A binder for this site on a Chlorobiales Fe-S oxidoreductase faced a problem of mixed chemistry. Aromatic and aliphatic side chains, spread over loops and helices, lay among charged and polar groups. Covering such a surface means shielding its oily parts from water without leaving a buried polar group unpaired.

The target sequence was: MNATYKSCMSNLHICKANCCKNGVWVDAEEAKRIQAEVLKRDSLADLHDKVLWSEEDEDTDYFPTGKGVGTNPQSPEGPCIFLGSDYKCRIYEVRPHFCADYPFMHPLAESTKPVMIDNMFEEDKNCIYHKLLSATLKSIEEEREADAKEAAAKTP

The starting design, a helical minibinder of 90 residues, was: MISMYEARKLIEKGTEESFKKLREGILEYVKEYEKTGDEFLLKYIIFILIQAFPAIKEGISFEERNKKLEEYIKDWKVILRDLKKYEKIL

This is the structural model for those sequences.
Amino acid sequence: MNATYKSCMSNLHICKANCCKNGVWVDAEEAKRIQAEVLKRDSLADLHDKVLWSEEDEDTDYFPTGKGVGTNPQSPEGPCIFLGSDYKCRIYEVRPHFCADYPFMHPLAESTKPVMIDNMFEEDKNCIYHKLLSATLKSIEEEREADAKEAAAKTP
Amino acid sequence: MISMYEARKLIEKGTEESFKKLREGILEYVKEYEKTGDEFLLKYIIFILIQAFPAIKEGISFEERNKKLEEYIKDWKVILRDLKKYEKIL
């Protein structure tokens, strides 16, 4: 396994980009930034004349501008339009904050406290970040249980 | 307080200045964890540290980087010990 931070892309043959298959919500201002980047890239010319975003949804708790869009123009929960046929994200270096924070979610406007994206789908267990986090949490829990047992044994 | 996106960008940049900013951001979460006892903050801190330490040890072999990552996975307290080595707040 290569370096974890830079190697999400190296795990695509296992995770098959499951995080992209159901799309992601993107703040309306963030969508403008991404739209501008798409228009600058000749490698994304096939997207220049397409609608990239779903209808807007309003949520002042979730989106800094109070408005967000999905990454599939047909449905906010459809496959991300930026997902390539090789499972690579075509905009990886400028991806939305929710993708960059994955598997966490950091609300951009309303809270400084991150939250865990609750992912009930089995495919998320193949994500290198989910695997690493789960292994780390298991190790923390086991260490605390061992410490508690040791402390109890030392109390006369 | 820094987001995971900001933390990852600072790790990727990999300069002395960017790691100073990363450490400051992690320490803000550490202070909030100590204040609140919110276990989610500890998990968030540890996840940032796991991603950061392979990049912090610039020039170490790939094997040493993987071994350190495995140490953190097996014993999160190693993360706190290593962080203390790089700053005086704890």
């Amino acid at each position: 396994m290569n370096a974890t931070y830079k190697s999400c892309m190296s795990n695509l043959h296992i995770c098959k980009a499951n995080c992209c298959k159901n799309g992601v919500w993107v703040d309306a201002e963030e969508a403008k930034r991404i739209q501008a980047e798409v228009l600058k890239r000749d490698s994304l010319a096939d997207l220049h004349d397409k609608v990239l975003w779903s209808e807007e949804d309003e949520d002042t708790d979730y989106f800094p501008t109070g408005k967000g869009v999905g990454t599939n123009p047909q449905s906010p929960e459809g496959p991300c339009i930026f997902l390539g046929s090789d499972y690579k994200c075509r905009i990886y270096e400028v991806r939305p904050h929710f993708c960059a924070d994955y598997p966490f979610m950091h609300p951009l406007a309303e809270s400084t406290k991150p939250v865990m994206i609750d992912n009930m789908f089995e495919e998320d267990k193949n994500c290198i970040y989910h695997k690493l986090l789960s292994a780390t949490l298991k190790s923390i829990e086991e260490e605390r249980e061992a410490d508690a047992k040791e402390a109890a044994a030392k109390t006369p | 307080m820094i987001s995971m996106y900001e933390a990852r960008k600072l790790i990727e940049k990999g300069t002395e200045e960017s790691f100073k900013k990363l450490r400051e951001g992690i320490l803000e979460y550490v202070k909030e964890y100590e204040k609140t006892g919110d276990e989610f903050l500890l998990k968030y801190i540890i996840f940032i540290l796991i991603q950061a330490f392979p990049a912090i040890k610039e020039g170490i072999s790939f094997e040493e980087r993987n071994k350190k990552l495995e140490e953190y996975i097996k014993d999160w307290k190693v993360i706190l010990r290593d962080l203390k080595k790089y700053e005086k707040i704890l």

All structures and binding effects here were computed predictions, not measurements. Each variant was compared with its parent, the best design up to that point.

The first variant, Arg8Glu in binder helix 1, ranked higher and became the parent. Arg8 had hydrogen-bonded to the backbone of target Ala100 and Tyr102 and rested against Tyr129, but it also lay near the positive Arg95. Glutamate formed a salt bridge with that arginine, and in the shifted pose binder Tyr44 gained a hydrogen bond to target Asp101. Turning repulsion into attraction probably outweighed the lost contacts.

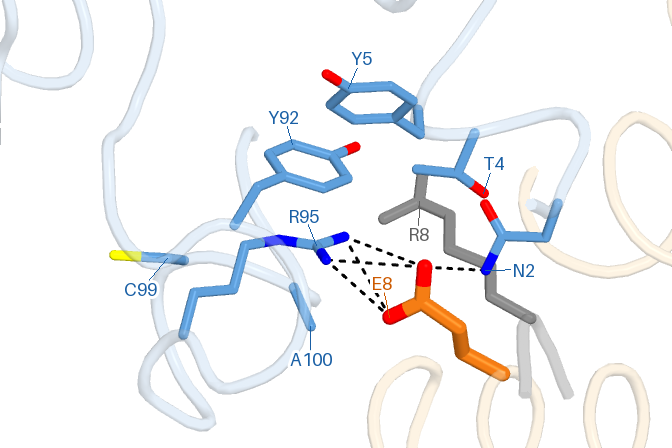
Arg8Glu near target Thr4, Arg95 and Ala100, with the old side chain in gray, the new one in orange and target residues in blue. Dashes in these pictures mark polar contacts in a single prediction; the text counts only contacts that most of the models share.

Phe40Asn + Gln51His, both in helix 3, left the ranking about the same. Position 40 traded contact with target Phe104 for contact with Val115 and a hydrogen bond to the Met116 backbone, perhaps an even exchange. His51 lay against target Thr4 and Tyr129, as glutamine had. The pair was not kept.

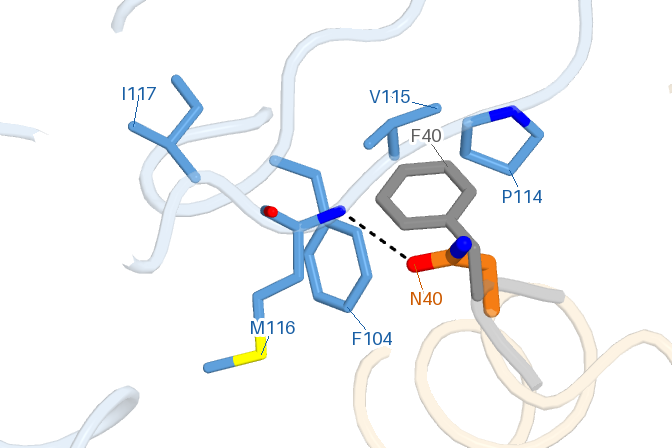
Phe40Asn beside target Phe104, Val115 and Met116.

With Phe47Leu + Gln51His, predicted affinity hardly moved, and the parent stayed. From helix 3, Phe47 had touched target Asp101, Pro103, Phe104, Tyr129 and Leu133, whereas the smaller leucine reached only Phe104 and Tyr129. Position 51 kept its partners. A new contact between binder Ile50 and target Tyr129 may have offset the loss.

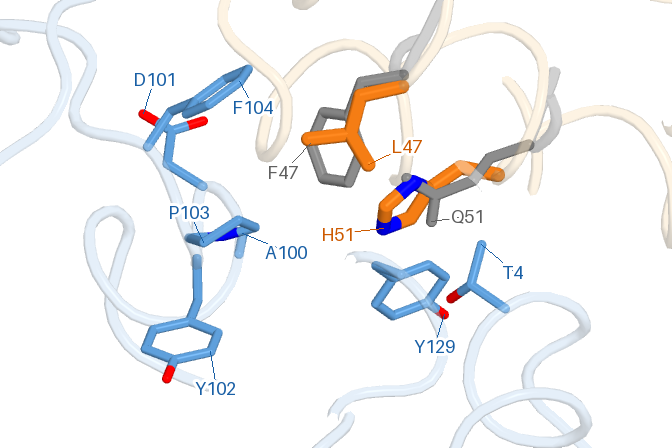
Phe47Leu + Gln51His with target Thr4, Pro103, Phe104 and Tyr129.

Asp75Asn in helix 5 also came out level and was set aside. The aspartate had only grazed target Ser139, and asparagine found no lasting partner, so the charge seemed to matter little in this pose.

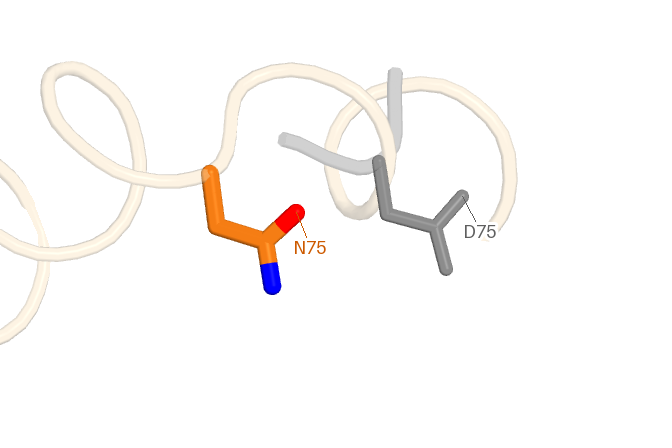
Asp75Asn, with the parent laid onto the new pose and no target residue close enough to draw.

Glu8Lys + Tyr44Trp ranked far lower. The variant could not be placed reliably on the target, so its contacts were unknown. Lysine presumably restored the repulsion with target Arg95, while the bulky tryptophan in helix 3 lacked the hydroxyl that had bonded to target Asp101. Either mutation could have been responsible.

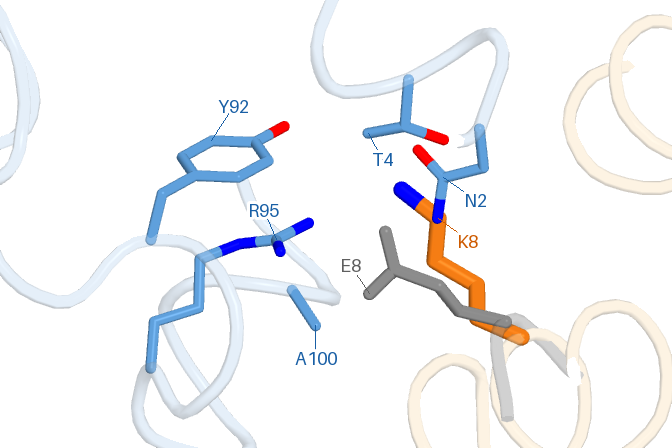
Glu8Lys, with the variant laid onto the parent's pose near target Thr4, Arg95 and Ala100.

Ser3Glu, in the binder's opening loop, came out far behind in the prediction. Serine had sat against target His106, and the variant again had no dependable pose. A longer, negative side chain may have crowded this spot or been repelled by target Asp101.

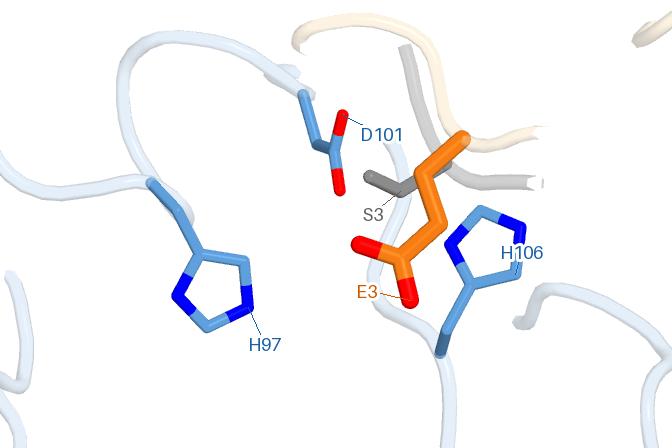
Ser3Glu with target His97, Asp101 and His106.

The modelled interface improved with Gln51His + Arg65Phe, and both mutations were carried forward. In helix 4, Arg65 had barely reached target Ala3, whereas phenylalanine settled against Leu132 as the pose shifted and binder Ile73 left that leucine. Position 51 still touched target Thr4 and Tyr129. The new hydrophobic pairing was a plausible cause, but neither mutation was tested alone.

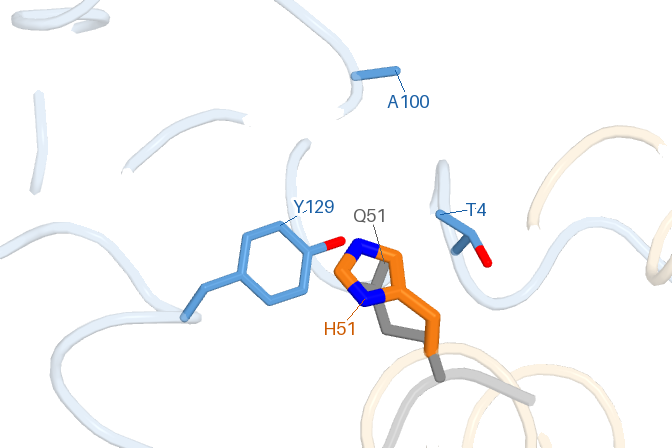
Gln51His beside target Thr4, Ala100 and Tyr129.

Predicted affinity fell with His51Phe + Leu69Gln. Phenylalanine kept contact with target Tyr129 but lost Thr4, whose hydroxyl may favor a more polar neighbor. In helix 4, position 69 lost a marginal contact with target Thr136. The pose also moved, and the two effects could not be separated.

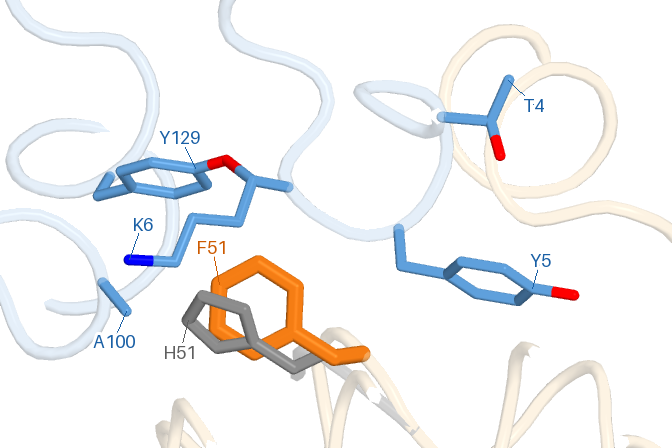
His51Phe near target Thr4, Ala100 and Tyr129.

Asn66Ser in helix 4 ranked far higher and became the parent. Neither side chain made a stable target contact, so local contacts did not explain the gain. Elsewhere, binder Asp75 gained a salt bridge to target Arg144 and contact with Ile140, and binder Asp82 met target Thr136. The smaller residue may have let helix 5 settle differently, giving the previously dispensable charge of Asp75 a role.

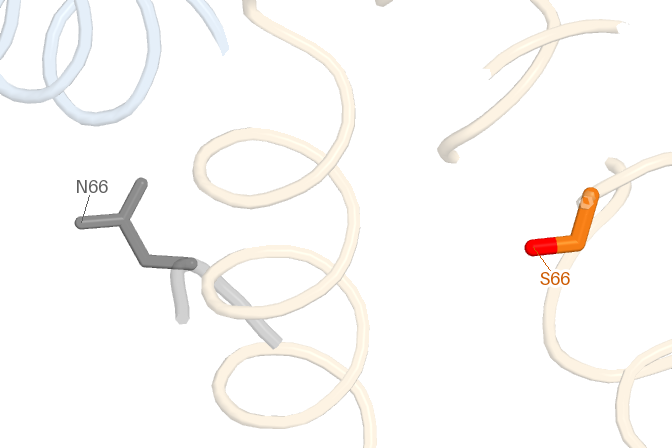
Asn66Ser, with the parent laid onto the new pose and no target residue within drawing range.

With Tyr44Phe, the modelled interface deteriorated sharply. Removing only the hydroxyl abolished the hydrogen bond to target Asp101, and the ring kept Phe104 but exchanged His106 and Pro114 for Val115. The new contacts of binder Asp75 and Asp82 vanished too. The hydroxyl therefore seemed both to satisfy a carboxylate and to help align the wider interface.

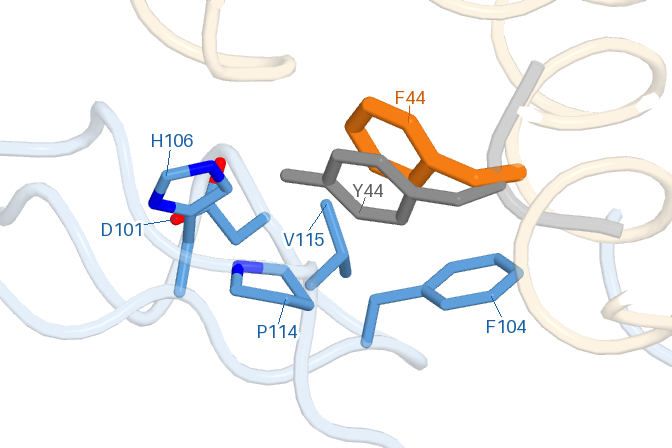
Tyr44Phe among target Asp101, Phe104, His106, Pro114 and Val115.

Glu12Trp in helix 1 made little difference to the ranking and was not adopted. Glutamate had no regular partner, while tryptophan hydrogen-bonded to target Asn2 and touched Glu93. However, binder Tyr33, Lys43 and Asp82 each lost a contact, which may have cancelled the local gain.

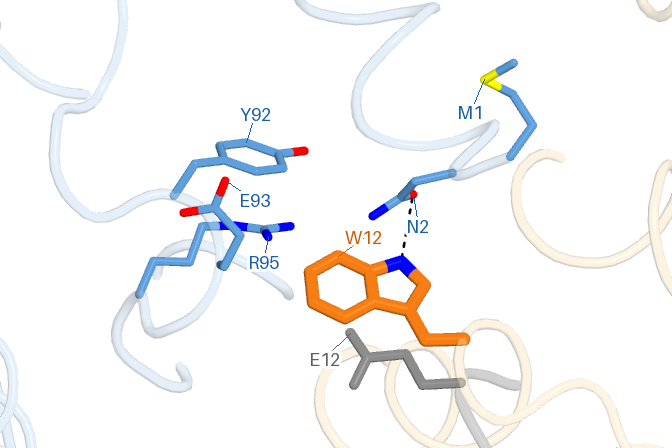
Glu12Trp near target Asn2, Glu93 and Arg95.

Leu90Phe, at the binder's C terminus, ranked much lower. Leucine had rested on target Ser7, but phenylalanine found no consistent contact. The pose shifted, separating binder Asp75 from target Ile140 and Arg144, and binder Val78 from target Ser139. Perhaps the larger ring could not fit without displacing helix 5.

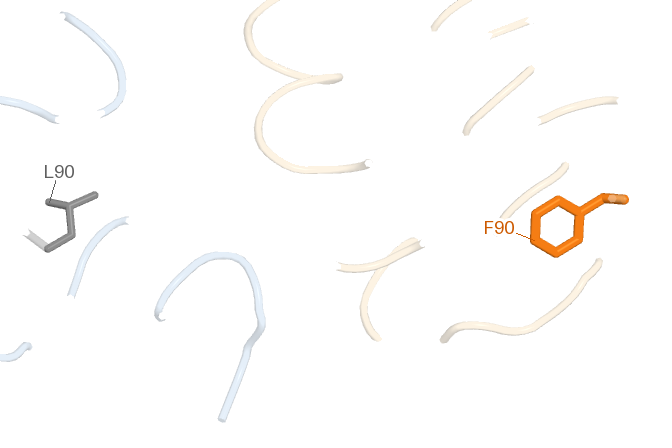
Leu90Phe, with the parent laid onto the new pose and no target residue near enough to show.

Predicted affinity fell steeply with Tyr86Val in helix 5. Tyrosine had lain against target Leu132 and hydrogen-bonded to the backbone of Leu132 and Thr136, as well as to the Thr136 side chain. Valine merely brushed that leucine. It probably lacked both the reach and the polar tip that this position needed.

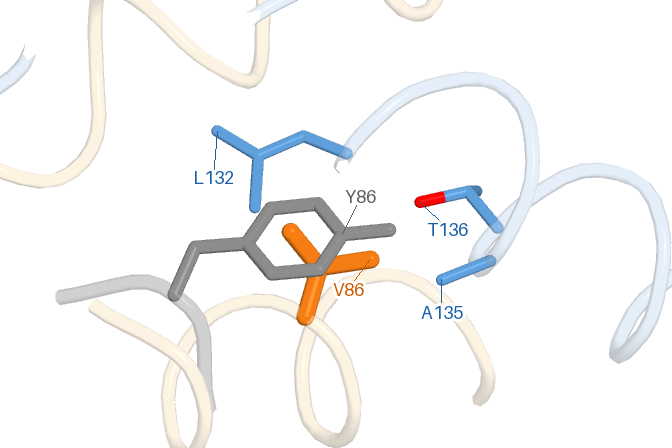
Tyr86Val facing target Leu132, Ala135 and Thr136.

Lys43Arg + Phe47Ile, both in helix 3, came out behind the parent. Arginine preserved lysine's contacts with target Phe104 and Leu137. Isoleucine held on to target Phe104 and Tyr129 but gave up Asp101, Tyr102, Pro103 and Leu133. Reduced coverage was a possible cause, although leucine had been tolerated with similar contacts in an earlier parent. Isoleucine's branching, the changed parent or the arginine could have made the difference.

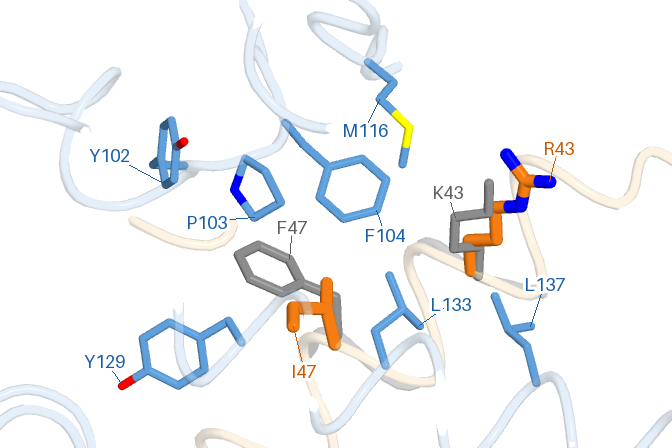
Lys43Arg + Phe47Ile with target Pro103, Phe104, Tyr129, Leu133 and Leu137.

Tyr44Arg + Arg81Leu ranked far below the parent. Arg44 formed a salt bridge with target Asp101 and kept Phe104, but lost His106 and Pro114. In helix 5, Leu81 could not replace arginine's hydrogen bond to target Ser139. As the pose moved, binder Ser3 and Tyr29 also parted from target His106. The new salt bridge apparently could not repay these combined losses.

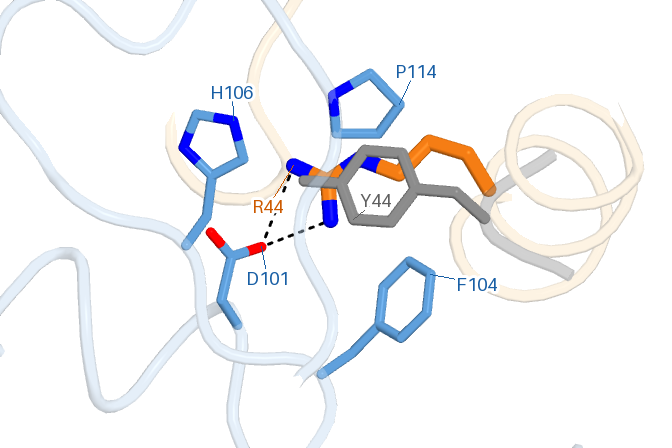
Tyr44Arg beside target Asp101, Phe104, His106 and Pro114.

The modelled interface deteriorated greatly with Phe40Leu + His51Leu. Leu40 touched target Phe104, Met116 and Ile117, where the parent's ring had touched only Met116. Position 51 moved from target Tyr129 to Thr4. In the altered pose, binder Phe47, Ile50 and Asp75 each lost a contact, suggesting that local packing came at the expense of overall fit. Neither mutation could be singled out.

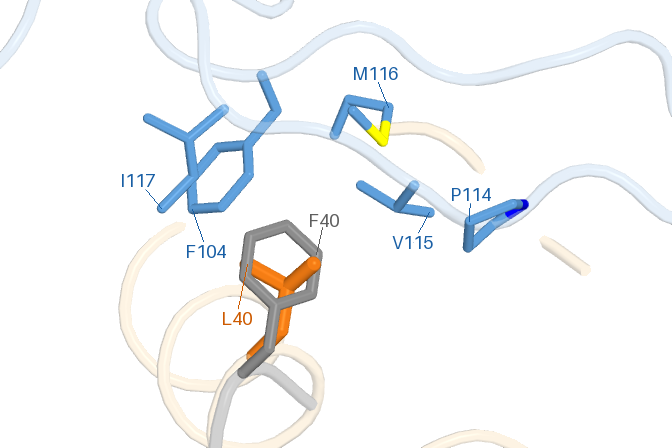
Phe40Leu near target Phe104, Met116 and Ile117.

Glu8His + Tyr33His fell far behind in the prediction. His8 touched target Thr4 and Ala100 but offered Arg95 only a hydrogen bond in place of the salt bridge. In helix 2, the shorter His33 scarcely reached target Arg144, to which tyrosine had hydrogen-bonded. Looser pairing with either arginine could have contributed.

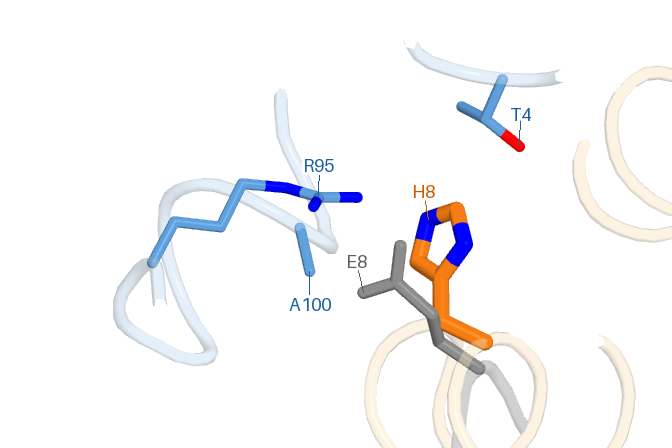
Glu8His with target Thr4, Arg95 and Ala100.

The best design overall carried Arg8Glu + Gln51His + Arg65Phe + Asn66Ser. It ranked far above the start and had a confidently predicted interface.

Its sequence was: MISMYEAEKLIEKGTEESFKKLREGILEYVKEYEKTGDEFLLKYIIFILIHAFPAIKEGISFEEFSKKLEEYIKDWKVILRDLKKYEKIL

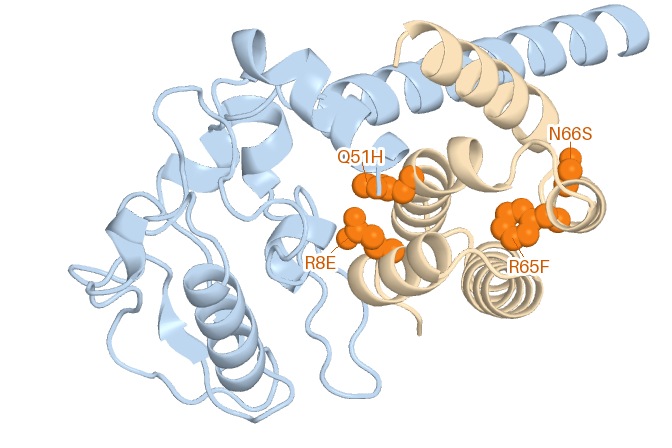
The whole final complex, with the target in pale blue, the binder in pale orange and the side chains that differ from the start as orange spheres.

Taken together, the predictions favored a hydrophobic center on binder helix 3, with Ile46, Phe47 and Ile50 covering the target patch around Phe104, Tyr129 and Leu133. Beside it they favored tyrosine at binder position 44, offering a ring to target Phe104 and a hydroxyl to Asp101, and another tyrosine at 86 to reach target Leu132 and Thr136. The target's arginines were best met by acidic or hydrogen-bonding binder residues: Glu8 for Arg95, and Tyr33, Glu39 and Asp75 for Arg144. Serine was preferred to asparagine at binder position 66, apparently for an indirect effect on helix 5, while His51 and Phe65 were supported only as a pair.

On the binder, the predictions argued against removing the Tyr44 hydroxyl, shortening Tyr86 to valine, and placing positive charge at 8, glutamate at 3 or phenylalanine at 90. Nonpolar residues at 51 and isoleucine at 47 were also suspect, though seen only in double mutants. Extra contacts at one position were no guarantee of a better prediction when established contacts were lost elsewhere.